Designing a minibinder for ribosomal protein eL30

A phenylalanine, set between a proline and a leucine in a loop, is the most distinctive residue of the site considered here. It belongs to the archaeal large ribosomal subunit protein eL30, the target of a 64-residue minibinder with three helices. Every structure and every statement about binding below comes from prediction, with nothing measured.

Target sequence: MVKTRSRKKGKRGGPEKSTLSTIPREIRRAVDTGKVVFGSRQGIDFAEKEGKAKLLVVSSNCPKDLKETVENNCKKSQTAFFEFTGTSVELGSLCGKPFLVAVLSVLDEGNSDILKVIGKK

Starting binder sequence: SEAEALARAIVRWMRRELGTSDPERARRWGLRHFRDHGPAWSEADRRLHRRLIRRVVELLRAMQ

In silico complex, binder last:
């Protein structure tokens, strides 16, 4: 006899709660299912070039000059920019990495809704 | 402490993802990671990374 696996009914869909509670989850989903590059040098380069990255994320404790450079590059290239409220430690942990992440670049959002939820802010 | 928890997380990650418990490989990884990413970190984060790698190496040596 073959038992069909029954999981708890759950629909994967849009945000379950507020957009603020959803953004960290969607960042993690982009890391898990999409294509994300960690690193400030790469982030500056991706932010500079139109159409290369879809989103740049910086940590709250990212040095001010670096945040401004990335943000300004994103404005010129019309790339989305988001400052994560947590530190580089917290951003690393959110991404499932034990190392510090000051800047990350989303090249492909995968199954995440990150671009949609960032836009609603 | 946060630093201790992070160091232990790095140890677990190295064993799981890099397949190593070798203290010298961990030290070399820490130096490479610092070279590649550290210049863009805050000064506090640079100090934290160095402390983390030192503690990771200590933990791995104790496990030998």
């Amino acid at each position: 006899m073959v038992k069909t696996r029954s999981r708890k009914k759950g629909k994967r869909g849009g945000p379950e709660k507020s957009t603020l509670s959803t953004i960290p989850r969607e960042i993690r989903r982009a890391v898990d299912t999409g294509k994300v590059v960690f690193g400030s040098r790469q982030g500056i380069d991706f932010a500079e070039k139109e159409g290369k990255a879809k989103l740049l994320v910086v940590s709250s404790n990212c040095p001010k000059d670096l945040k401004e450079t990335v943000e300004n590059n994103c404005k010129k290239s019309q790339t989305a920019f988001f400052e994560f409220t947590g530190t580089s430690v917290e951003l690393g942990s959110l991404c499932g990495k034990p190392f510090l992440v000051a800047v990350l670049s989303v090249l492909d959002e995968g199954n995440s809704d990150i671009l949609k939820v960032i836009g609603k802010k | 402490s946060e630093a201790e928890a992070l160091a232990r997380a790095i140890v677990r990650w190295m064993r799981r993802e890099l397949g190593t418990s070798d203290p010298e490989r961990a030290r070399r990884w820490g130096l490479r990671h610092f070279r590649d990413h550290g210049p863009a970190w805050s000064e506090a984060d640079r100090r934290l990374h160095r402390r983390l790698i030192r503690r990771v190496v200590e933990l791995l040596r104790a496990m030998q």

In the starting model, the target's P98 and F99 are covered by the binder's I10, W13, W29 and H33, while the target's L100 lies against binder residues W41 and D45. D45 also forms hydrogen bonds with the target's N61 and S88. The binder's L6 touches target V89, and its A40 touches target S40. Each mutant carries one change to the binder and is compared with the best design so far, initially the starting one.

1. Of the starting design and the W41M mutant, the starting design is predicted to be by far the better binder, and it is kept. In the binder's loop, W41 rests against target L100, whereas methionine leaves L100 and only grazes target P63. A new contact between binder H37 and target G39 does not compensate. A thin, flexible chain probably cannot replace the broad face of the indole ring.

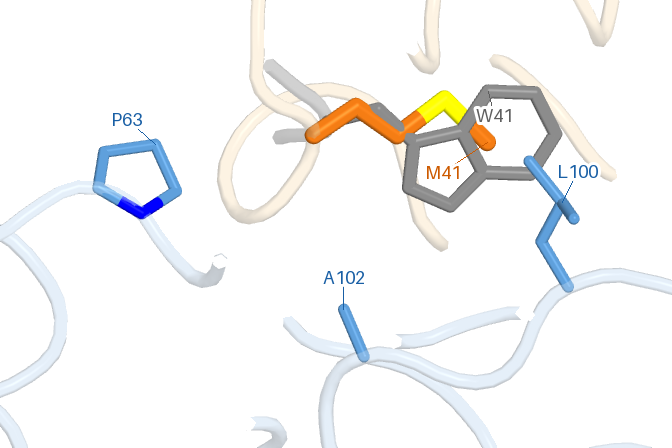
W41M beside target P63, L100 and A102, with the old side chain in gray, the new one in orange and target residues in blue. Each close-up shows one of several predicted models, with close polar atoms joined by dashes; the text counts only contacts that most of the models share.

2. One would expect the I10L mutant to bind more tightly than the starting design, and it becomes the best design so far. Both side chains lie against target P98 from helix 1, but with leucine the binder's L6 also reaches that proline. Leucine branches further from the backbone and suits helices better, which may let this helix settle more closely on the target loop.

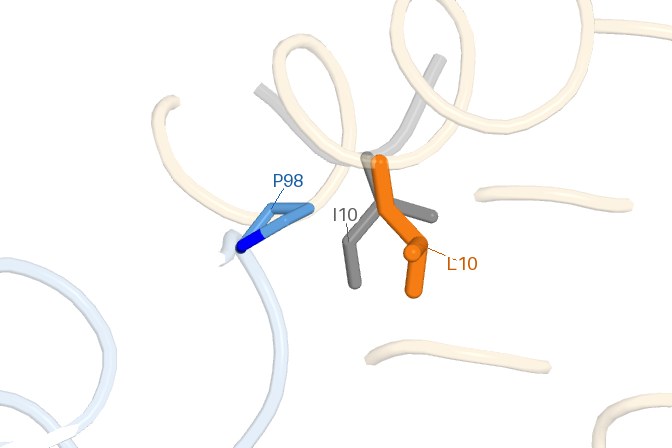
I10L and target P98.

3. The A40V mutant, set against the best design so far, is a weaker binder in the prediction and is dropped. Valine in helix 2 keeps the alanine's contact with target S40 and adds target L66, but binder L6 loses P98. The branched side chain may nudge the binder out of position.

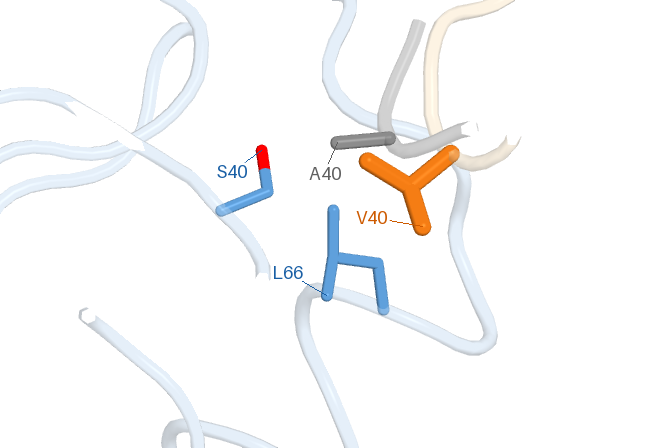
A40V with target S40 and L66.

4. With D45F, predicted affinity is greatly lowered, and the change is rejected. The aspartate in helix 3 hydrogen-bonds to target N61 and S88 while touching L100. Phenylalanine cannot make those bonds, and the mutant has no reliable modelled placement. This polar spot seems to have no use for a bulky ring.

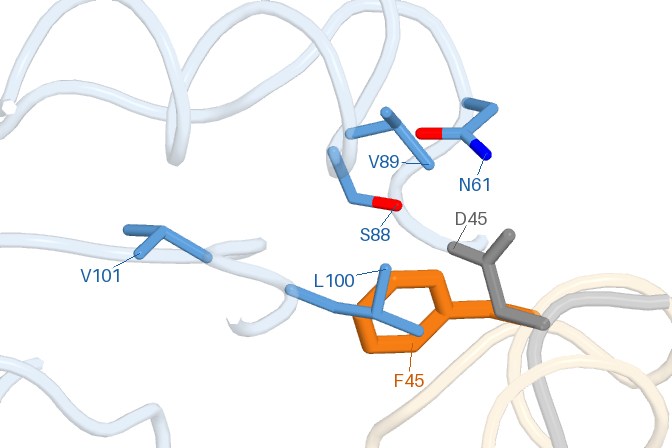
D45F, overlaid on the earlier design's pose, with target N61, S88, V89, L100 and V101.

5. Given L6W, computed binding drops sharply, so leucine stays. Tryptophan in helix 1 meets target V89 in place of P98, while binder W29 loses target F99 and binder A40 loses target S40. These losses on another helix suggest that the large ring shifts the whole binder.

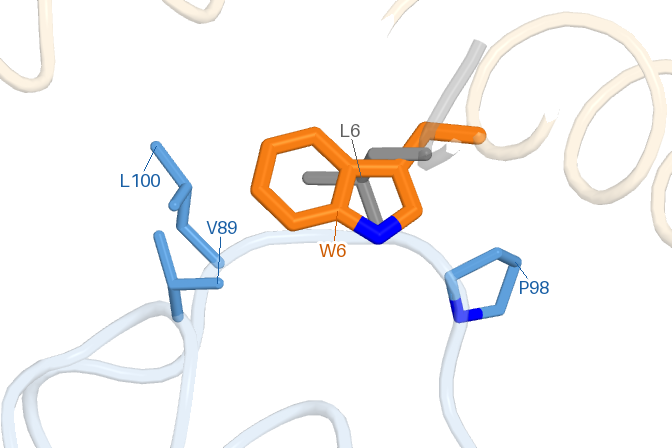
L6W with target V89, P98 and L100.

6. Between the best design so far and the L6F mutant, the prediction strongly favors the former, which is retained. Phenylalanine touches more of the target than leucine does, reaching V89 and F99 as well as P98, yet binder W29 and A40 lose the same contacts as with tryptophan. An aromatic ring here appears to gain local contact at the expense of the overall fit.

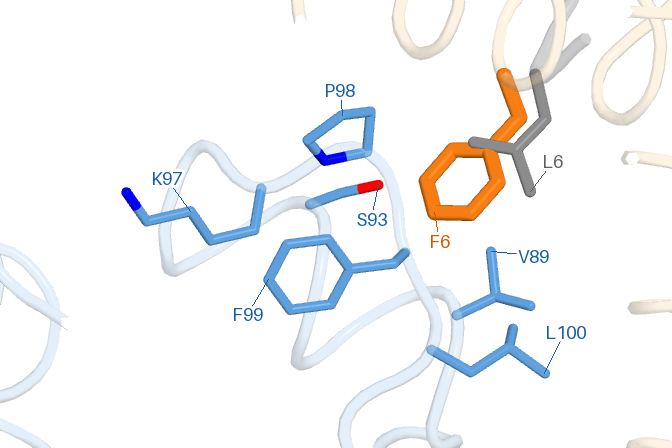
L6F with target V89, S93, K97, P98, F99 and L100.

7. The L10M mutant is expected to bind more tightly than the best design so far, and it takes over that role. Methionine keeps the contact with target P98 and extends to F99, although binder A40 leaves target S40. A longer hydrophobic side chain, unbranched near the backbone, plausibly fills the space over the proline better.

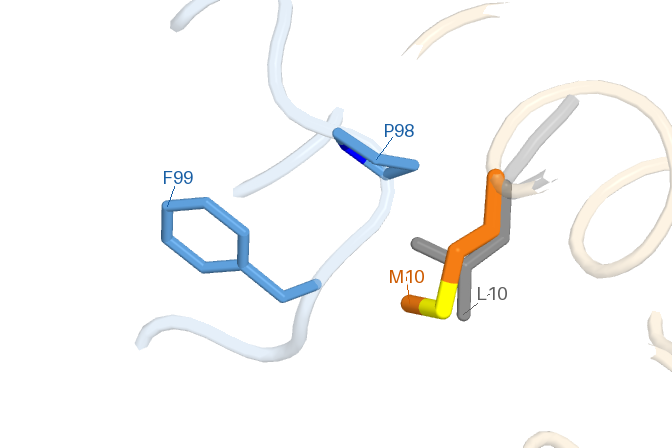
L10M with target P98 and F99.

8. Set against the methionine design, the H33Y mutant is a stronger predicted binder, and tyrosine is carried forward together with M10. Like histidine, it lies against target F99 from helix 2, and it adds a hydrogen bond to the backbone of target L100. The gain could come from that bond, from a more hydrophobic surface against F99, or from both.

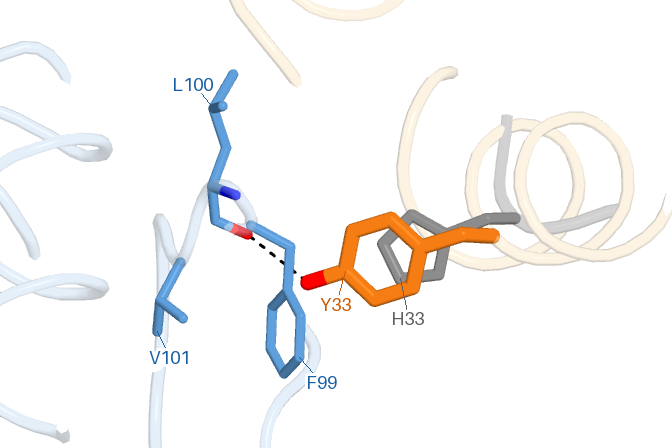
H33Y with target F99, L100 and V101.

9. R35I neither raises nor lowers the modelled affinity appreciably, so arginine remains. This helix 2 residue has no lasting contact with the target, and isoleucine merely brushes the target's R41. The position is probably too peripheral for its charge to matter much.

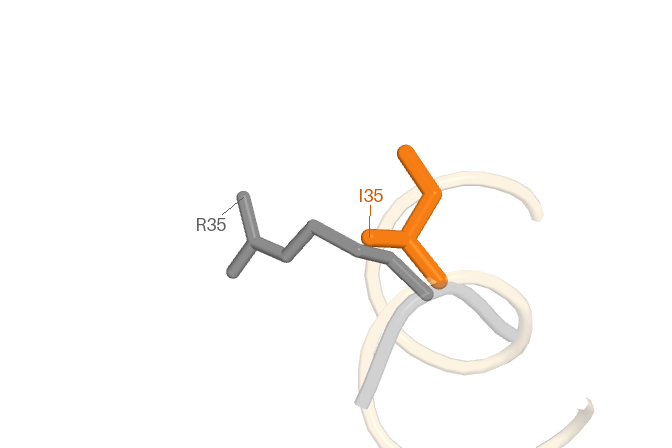
R35I, with no target residue near enough to be drawn.

10. With M10F, predicted binding stays about level, and methionine is kept. Phenylalanine covers target P98 but gives up F99. Direct contact with F99 therefore seems dispensable here, and the advantage of methionine over leucine may lie in how fully it covers P98, something a ring could match.

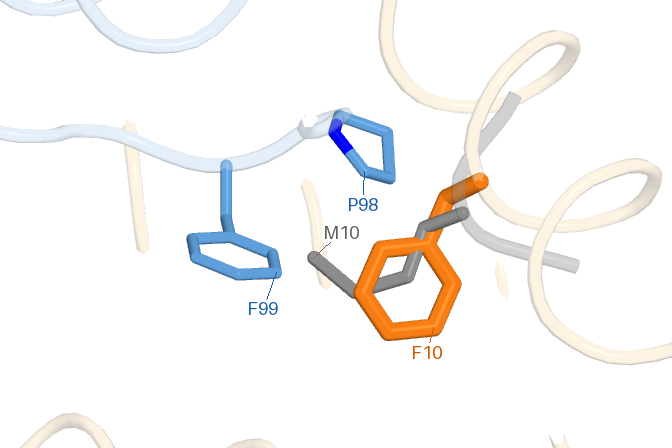
M10F with target P98 and F99.

11. Neither the best design so far nor the L52Y mutant is clearly the better binder in the prediction, and the change is not adopted. Leucine in helix 3 only skims target P98 and L100. Tyrosine rests against L100 and hydrogen-bonds to the P98 backbone, but binder L6 loses its contact with P98. The gains and the loss may cancel.

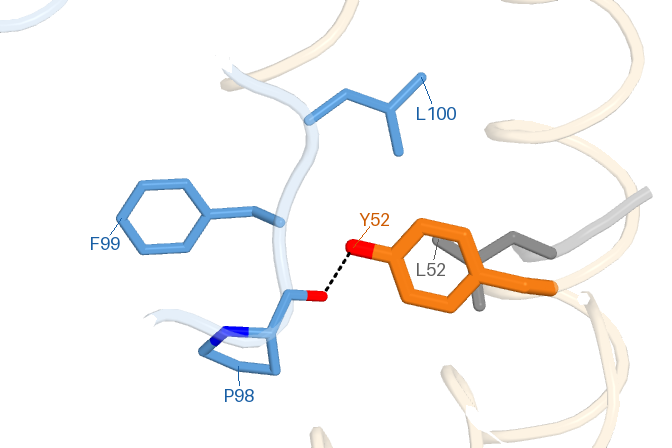
L52Y with target P98, F99 and L100.

12. One would expect the D45K mutant to bind far more weakly than the best design so far, so aspartate stays. Lysine replaces a short hydrogen-bond acceptor with a long, positively charged donor, and the model no longer places the binder with any certainty. Polarity alone evidently does not satisfy target N61 and S88.

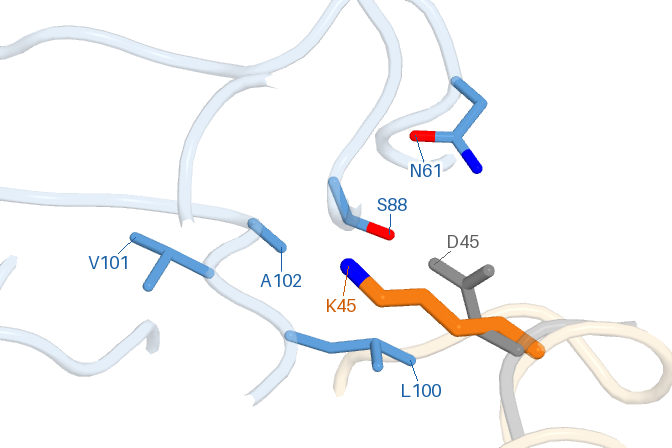
D45K, overlaid on the earlier design's pose, with target N61, S88, L100, V101 and A102.

13. The E2H mutant is predicted to be roughly equivalent to the best design so far, which is left unchanged. At the start of helix 1, glutamate and histidine both make only glancing contact with target V89, so neither is likely to contribute much.

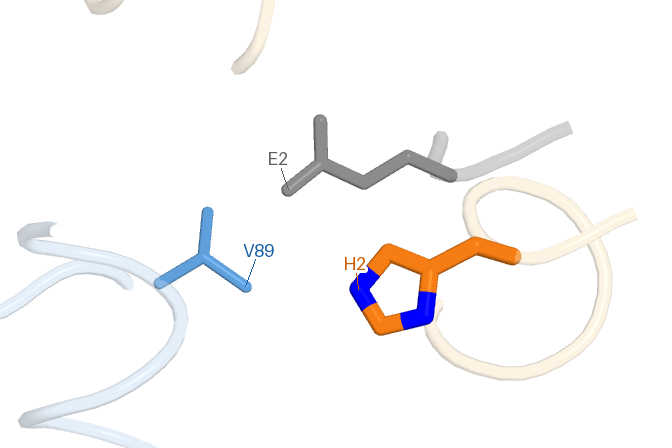
E2H and target V89.

14. With D45E, computed affinity is much lower, and the change is discarded. Glutamate keeps the charge, the hydrogen bond to target N61 and the contact with L100, and it bonds to S88 through that residue's backbone. Binder L48, however, loses target L100. One extra methylene may be enough to push helix 3 away, which suggests that length matters here as well as chemistry.

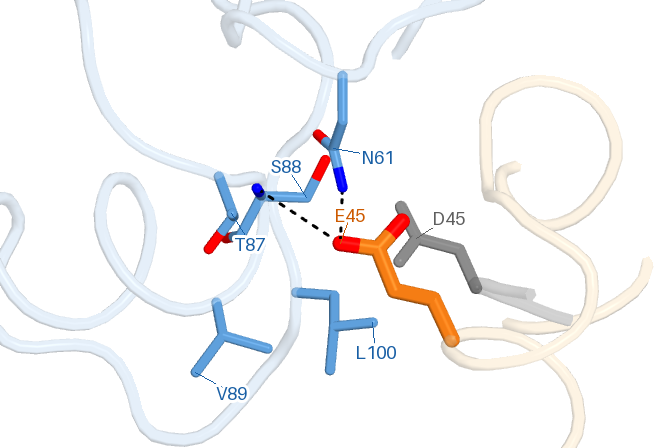
D45E with target N61, T87, S88, V89 and L100.

15. Given Y33L, modelled binding stays about the same, and tyrosine is retained. Leucine still touches target F99 but cannot bond to the L100 backbone. The interface also rearranges: binder L6 loses target P98, and binder W13 and W29 lose F99. In exchange, binder D36 forms backbone-to-backbone hydrogen bonds with target S40 and R41, and binder H37 bonds to the backbone of target F38. The tyrosine's hydrogen bond thus appears replaceable, at least when other bonds form.

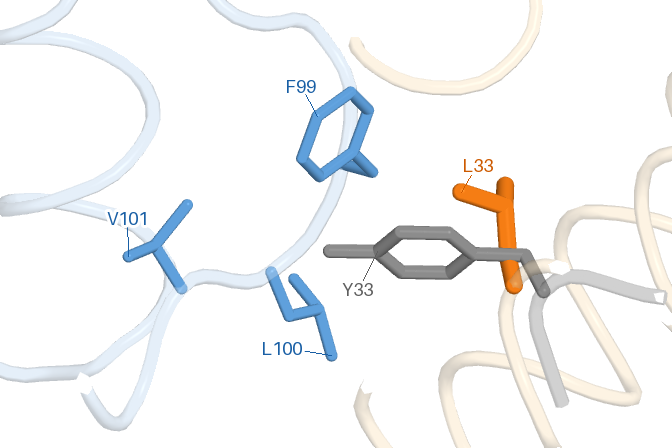
Y33L with target F99, L100 and V101.

16. Of the best design so far and the Y33K mutant, the former is predicted to bind much better, and it stands. Lysine scarcely reaches target F99, the bond to the L100 backbone disappears, and binder L6 loses target P98. Since leucine is tolerated without that bond, the likelier cause is a charged side chain where F99 needs hydrophobic cover.

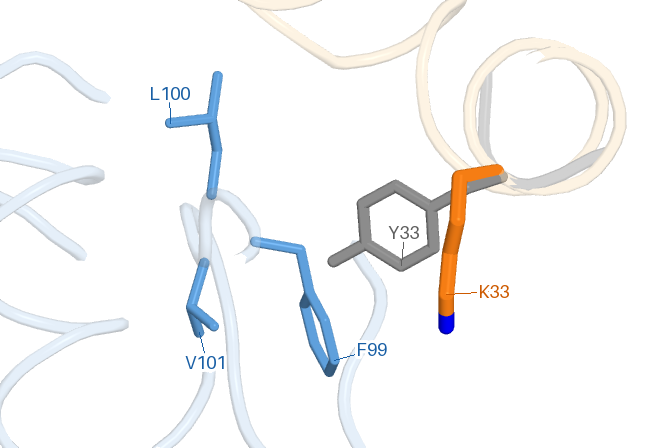
Y33K with target F99, L100 and V101.

17. The W41F mutant is expected to bind more weakly than the best design so far and is set aside. Phenylalanine preserves the contact with target L100 and adds A102, so the contacts alone do not explain the decline. The penalty is smaller than with methionine, consistent with a preference for a broad aromatic surface.

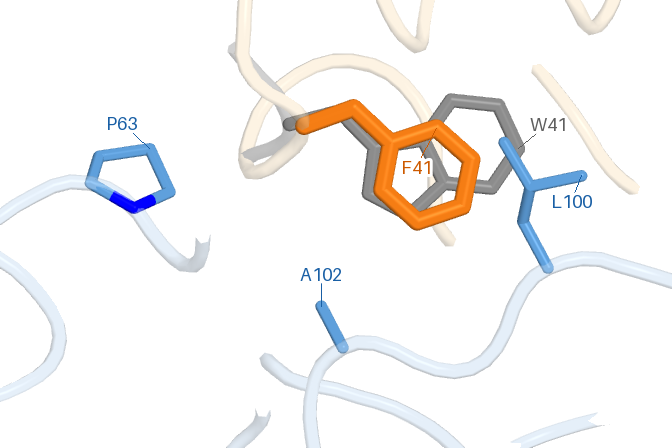
W41F with target P63, L100 and A102.

18. The R35M mutant, set against the best design so far, is a comparable predicted binder, and arginine is kept. Neither side chain holds a contact with the target, which agrees with the indifference to isoleucine at this position.

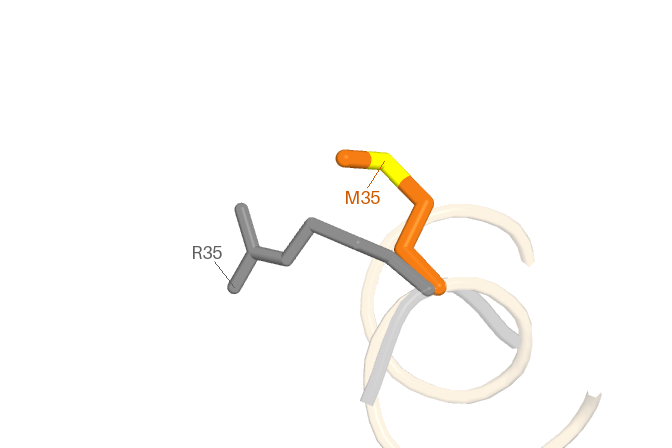
R35M, with no target residue within drawing range.

The best design overall is I10M/H33Y relative to the start, with position 10 reached by way of leucine. It is predicted to bind far better than the starting design, and its interface is modelled with confidence.

Final binder sequence: SEAEALARAMVRWMRRELGTSDPERARRWGLRYFRDHGPAWSEADRRLHRRLIRRVVELLRAMQ

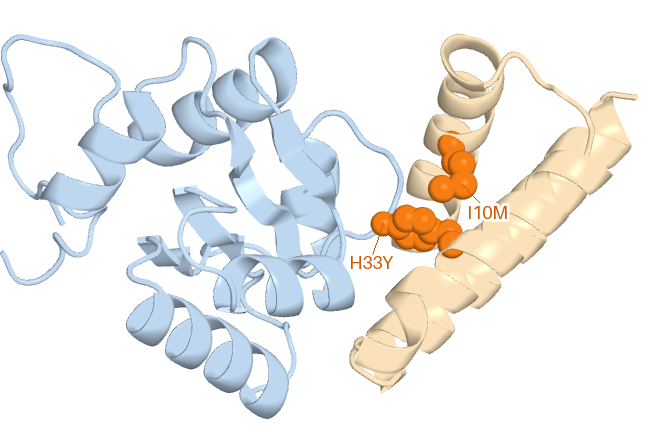
The final complex, with the target in pale blue, the binder in pale orange and the side chains that differ from the start as orange spheres.

The predictions favor a binder that wraps the target's P98, F99 and L100 in hydrophobic side chains. On the binder, L6, M10 and W13 cover P98, while M10, W13, W29 and Y33 surround F99. Position 6 prefers leucine to an aromatic ring, position 10 does best with methionine or phenylalanine, and position 33 with tyrosine or leucine. Target L100 is held by binder W41, D45 and L48, and the large ring of tryptophan is the best option tried at 41. Aspartate at 45 provides the short acidic side chain that suits target N61 and S88.

The predictions argue against aromatic bulk at binder position 6, lysine at 33, valine at 40, a smaller side chain at 41, and a longer, basic or aromatic one at 45. The changes tried at 2, 35 and 52 make little difference. For this target, an added contact is no guarantee of better predicted binding, particularly when it disturbs the fit around the central loop.